The target was a DUF4864 domain-containing protein from Mesorhizobium.

Target sequence: MAAFVVCAALSQPAYAQSVGAVNAHIDSLLKVDHTGFLAAFKFLQLNIADGTKIGQEYEYPVTITVDGKERIFATYEDLLPVYDQIITPAVIKVVKQQKYKDLKVSSKGIMFDKGQLWVNAFCVDGEACTGTSWEISVINH

Starting binder: MSEAVRDELRRLIPNFFKLFGNYLRRKSENRERLGLDDPEEAARELARDLREFAAFFPLVLRDFFEANA

Every structure and binding outcome here was predicted by computation, not measured.

According to the structural model, E29R left binding to the target essentially unaffected. Position 29, on the binder's first helix, made no lasting contact as either glutamate or arginine, which probably explains why reversing its charge mattered so little. Nearby, binder Y23 and R26 gained interactions with target E57, while binder N30 lost its hydrogen bonds to target Q56. The starting design remained the running best.

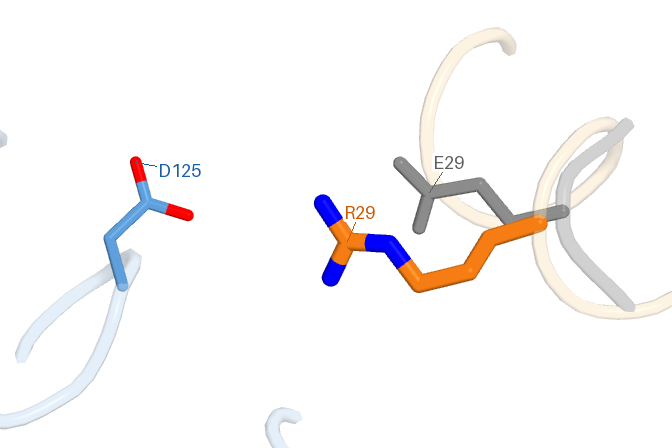
E29R beside target D125, with the old side chain in gray, the new one in orange and the target residue in blue. Only one of the repeated predictions is pictured each time, with dashes for its possible hydrogen bonds; the description keeps to bonds found in a majority of the models.

Our model estimated that K27V greatly diminished binding. The lysine, also on the first helix, had rested against target Q56, and with valine there the binder could no longer be placed reliably. That modest contact did not by itself explain so large a loss. The mutant was set aside.

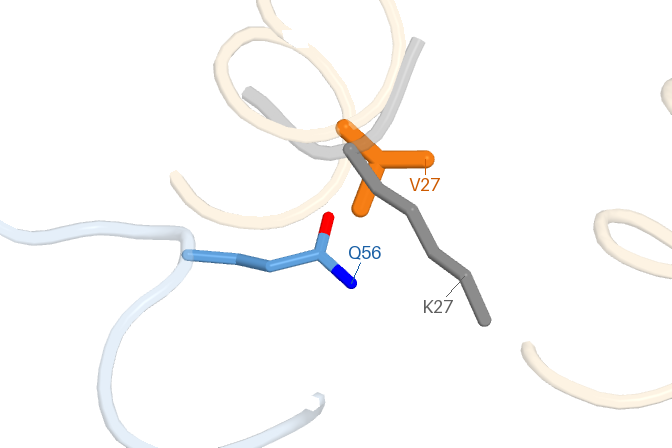
K27V with target Q56.

When L19V was made in this binder, predicted binding went down sharply. L19 had reached from the first helix to target A39, and the mutant had no dependable bound structure. Valine is shorter and branches close to the backbone, so it may have been unable to fill the space between the helix and the target. Leucine stayed.

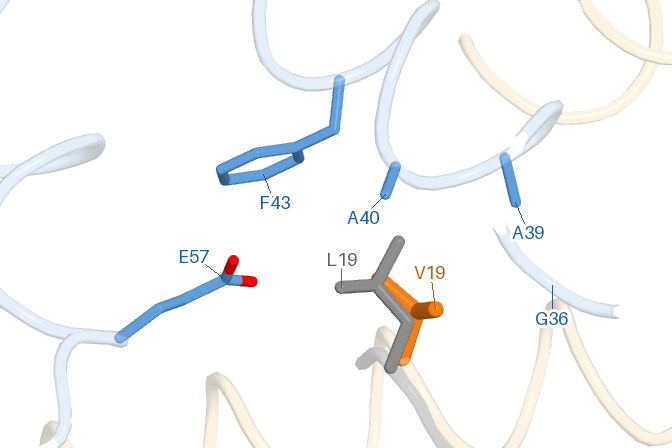
L19V among target G36, A39, A40, F43 and E57.

With L12M+Y23H+F56W, the binder's modelled hold on the target was much looser. On the first helix, methionine at 12 only grazed the target, as leucine had. Binder Y23 had lain against target F43, K53 and Q56, whereas histidine turned to target E57 and hydrogen-bonded to it. On the second helix, tryptophan at 56 kept target K42 and F43, lost L46 and donated a hydrogen bond to the backbone of A39. The new polar bonds apparently did not make up for the disturbed packing, but no single replacement could be blamed, and none was kept.

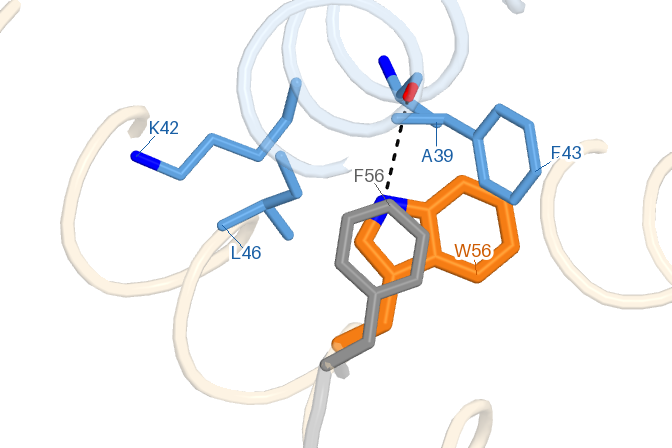
F56W with target A39, K42, F43 and L46.

The structural model indicated that F64L greatly decreased binding. F64, near the end of the second helix, had leaned on target L38, and the mutant could not be positioned with confidence. Leucine preserved the hydrophobic character, so the reach or flat face of the ring may have been what counted. The running best was unchanged.

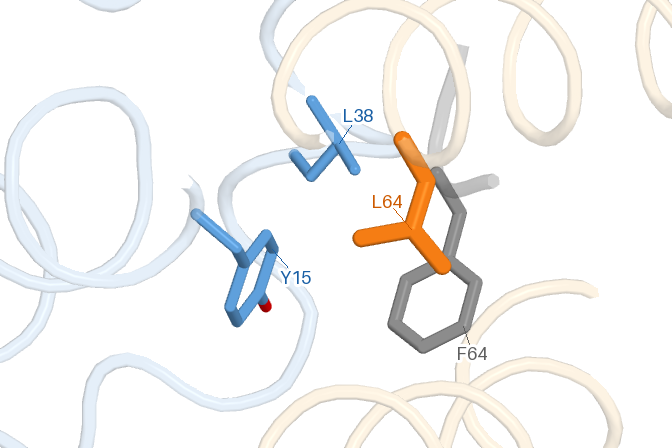
F64L with target Y15 and L38.

By our model's estimate, R11H+R26V severely diminished binding. Both arginines sat on the first helix: R11 formed a salt bridge with target D33 and touched T35, while R26 paired with target E59 and ran alongside Q56 and E57. No trustworthy complex emerged for the mutant, and it was dropped. Removing long, positive side chains opposite these carboxylates was a plausible cause, though their shares could not be separated.

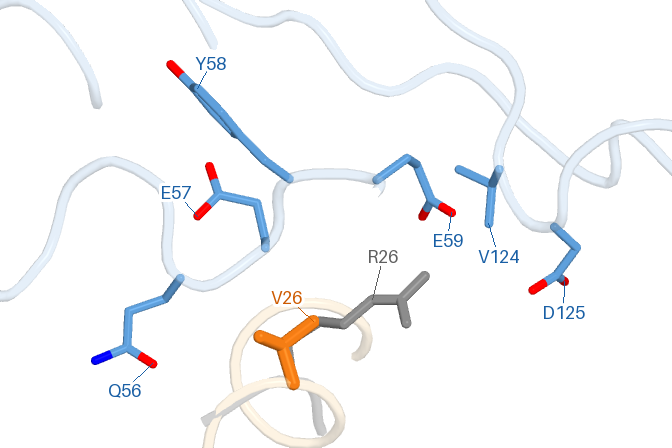
R26V, overlaid on the earlier design's pose, with target Q56, E57, Y58, E59, V124 and D125.

Making K27R+L34V+E52I sent predicted binding far down. In the running best, binder K27 touched target Q56, binder L34 touched target E77, and binder E52, on the second helix, formed a salt bridge with target K53. Isoleucine could not supply that charge, which may have contributed, but the mutant's placement was too uncertain to show new contacts. These replacements were not carried forward.

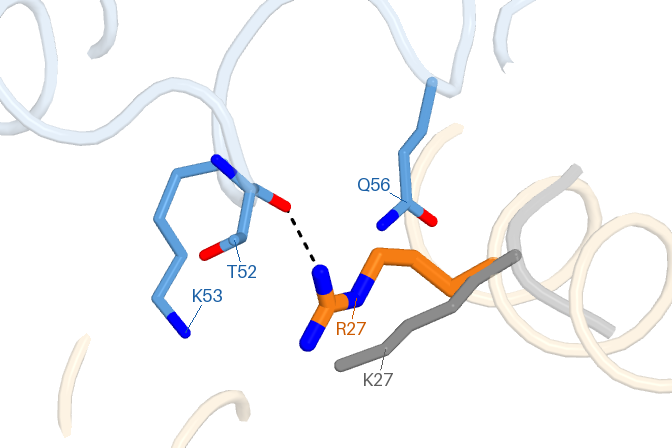
K27R with target T52, K53 and Q56.

The change to R11Q+N22V made the computed hold far looser. Glutamine at 11 still lay against target T35 but lost the salt bridge to D33, and neighbouring binder N15 lost its hydrogen bond to target T35. Further along the first helix, N22 had brushed target E57 and V124, whereas valine made no persistent contact. The missing charge at 11 again looked suspect, although valine's poor fit to helices could also have mattered. The starting design still stood.

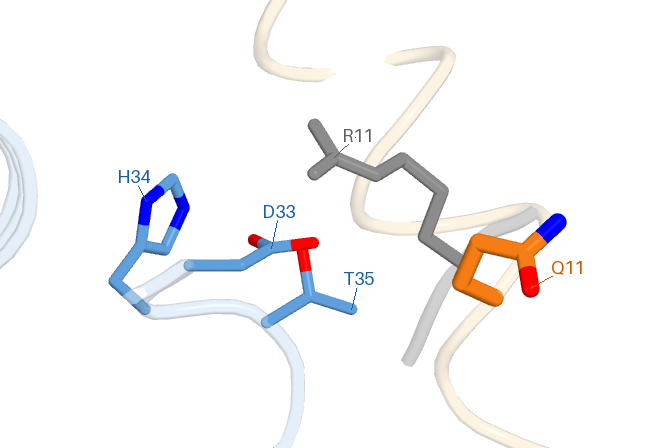
R11Q with target D33, H34 and T35.

According to the structural model, L19F+E32P increased binding. Where leucine had met target A39, phenylalanine reached A40, F43 and E57. Position 32, later in the same helix, stayed clear of the target before and after. Binder R25 also gained a salt bridge to target E59, and binder L34 settled against target Y76. Given the result with valine, better filling of the space at 19 was the natural reading, though an effect of proline on the helix could not be excluded. This mutant became the running best.

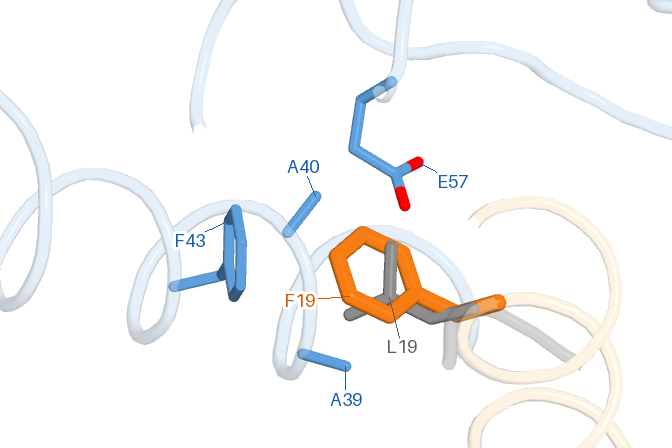
L19F with target A39, A40, F43 and E57.

Our model estimated that adding F56L boosted binding. In the running best, this second-helix phenylalanine contacted target A39, K42, F43 and L46, of which leucine kept only K42 and F43. On the first helix, however, binder L12 now packed against target T35 and L38, and binder F16 against target A39. The smaller side chain may have let the neighbouring helix seat more closely, outweighing its own reduced contact and the loss of binder R25's salt bridge. F56L was carried forward with L19F+E32P.

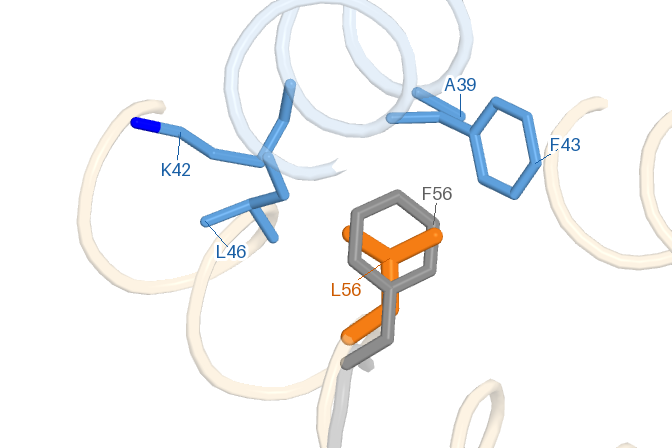
F56L with target A39, K42, F43 and L46.

When R26L was made in this new running best, predicted binding went down. Leucine still lay against target E57, but it could not replace arginine's salt bridge to E59. Further along the first helix, binder N30 lost a hydrogen bond to target Q56, and binder R33 its salt bridge to target E77. Nonpolar contact alone seemed insufficient beside this acidic loop, and arginine was retained.

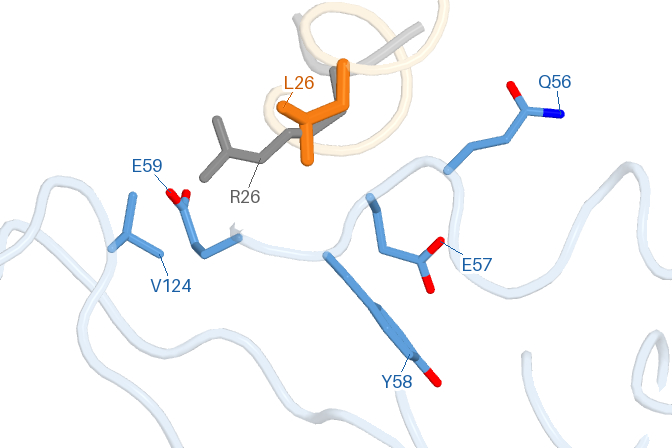
R26L with target Q56, E57, Y58, E59 and V124.

With L12G+K18R, the predicted hold was much looser. Glycine gave up leucine's packing against target T35 and L38, leaving only a faint touch on T35. Arginine at 18, on the same helix, hydrogen-bonded to the backbone of target T130, which lysine had merely skimmed. Glycine both removes hydrophobic surface and makes a helix more flexible, so it was the likelier cause, though it was not tested alone. Neither replacement was kept.

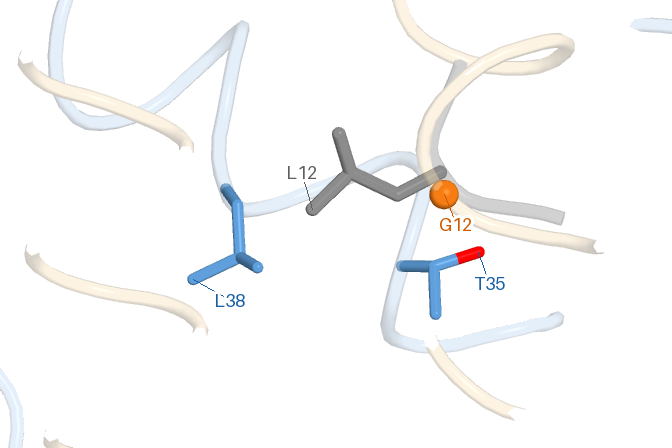
L12G with target T35 and L38.

In the structural model, F19Y+N22Y+L59F decreased binding by a wide margin. Tyrosine at 19 kept target A39, A40 and F43 but lost E57. At 22, where asparagine had contacted target V124, tyrosine also reached S133 and hydrogen-bonded to E59 and the backbone of E57. On the second helix, phenylalanine at 59 lost even leucine's light contact with target K42 and L46. Binder N30 meanwhile lost interactions with target Q56 and Y76 and gained others with Y58 and Y60. The added bulk may have shifted the first helix, but the contacts identified no single cause, and the running best stayed.

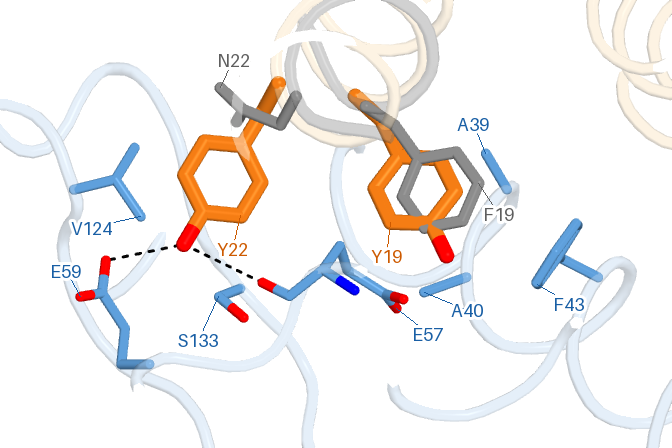
F19Y+N22Y with target A39, A40, F43, E57, E59, V124 and S133.

Our model estimated that N30P greatly diminished binding. The asparagine had hydrogen-bonded to both the backbone and side chain of target Q56 while resting on Y76. Proline cannot donate hydrogen bonds and might have distorted the first helix here, either of which could explain why no convincing bound arrangement was found. N30 was retained.

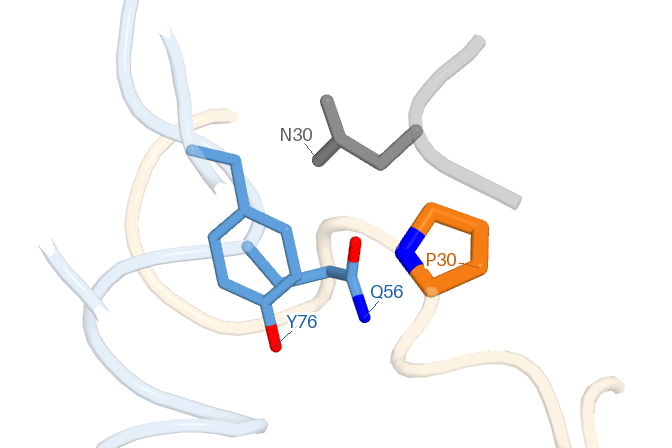
N30P, overlaid on the earlier design's pose, with target Q56 and Y76.

On making L12G+N22L, computed binding fell steeply. Position 12 lost its contact with target T35 and L38, and leucine at 22 only grazed target V124 and T132, where asparagine had sat against V124. The salt bridge from binder R11 to target D33 also disappeared, although binder R25 gained one to target D125. A second poor result involving L12G strengthened the case for leucine there without isolating it. The mutant was discarded.

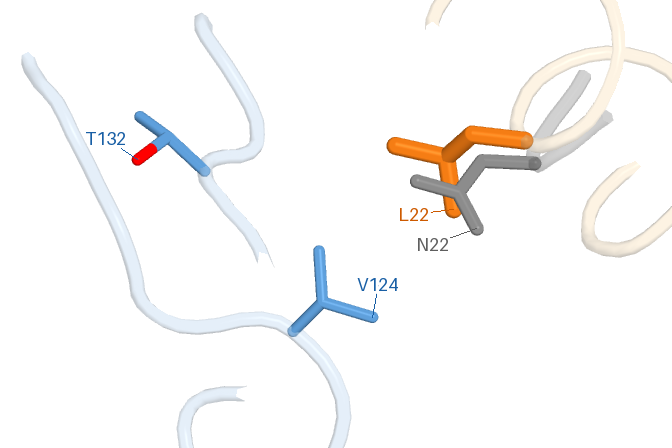
N22L with target V124 and T132.

The change to G21E+K27V+E52D made the predicted hold tighter. Position 21 had no stable target contact either way, but replacing glycine may have steadied the first helix. Valine at 27 touched target Q56 as lysine had, and aspartate at 52 preserved the salt bridge to target K53. Binder L34 gained target L80, while binder F19 lost target A40. These small shifts did not clearly explain the gain. K27V had been very damaging alone in the starting design, so its effect evidently depended on the surrounding sequence. All three replacements were kept.

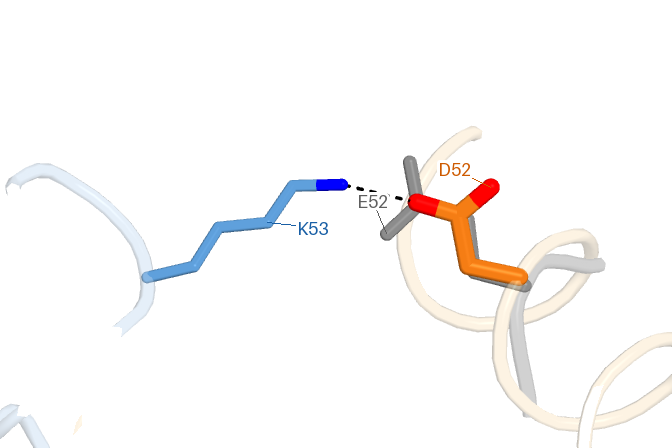
E52D with target K53.

The best design overall carried L19F+G21E+K27V+E32P+E52D+F56L. It was predicted to bind far better than the start, with a confidently modelled interface.

Final binder: MSEAVRDELRRLIPNFFKFFENYLRRVSENRPRLGLDDPEEAARELARDLRDFAALFPLVLRDFFEANA

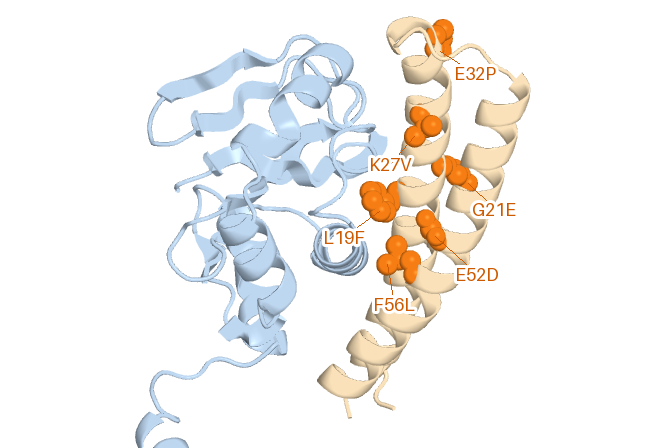
The whole final complex, with the target in pale blue, the binder in pale orange and side chains that differ from the start as orange spheres.

For this target, the predictions favored a fitted hydrophobic centre over the helix bearing target L38, A39 and F43. That meant phenylalanine at binder position 19 and the smaller leucine at 56, supported by binder L12, F16, Y23, F53 and V60. Around it they favored complementary charges: binder arginines at 11 and 26 facing target D33 and E59, and acidic binder residues at 52 and 63 facing target K53 and K42. Binder E8, N15 and N30 supplied hydrogen bonds to target H34, T35 and Q56, respectively, and binder L34 covered target Y76, E77 and L80.

The replacements to avoid, judged from single mutants, were valine at binder position 19, leucine at 26, proline at 30 and leucine at 64, while valine at 27 was tolerated only alongside other changes. Combined mutants argued more tentatively against glycine at 12, losing the charge at 11 or 52, and replacing N22. Extra bulk or a new hydrogen bond did not reliably improve predicted binding, which seemed to benefit most when both binder helices could pack onto the target with the surrounding charge pairs intact.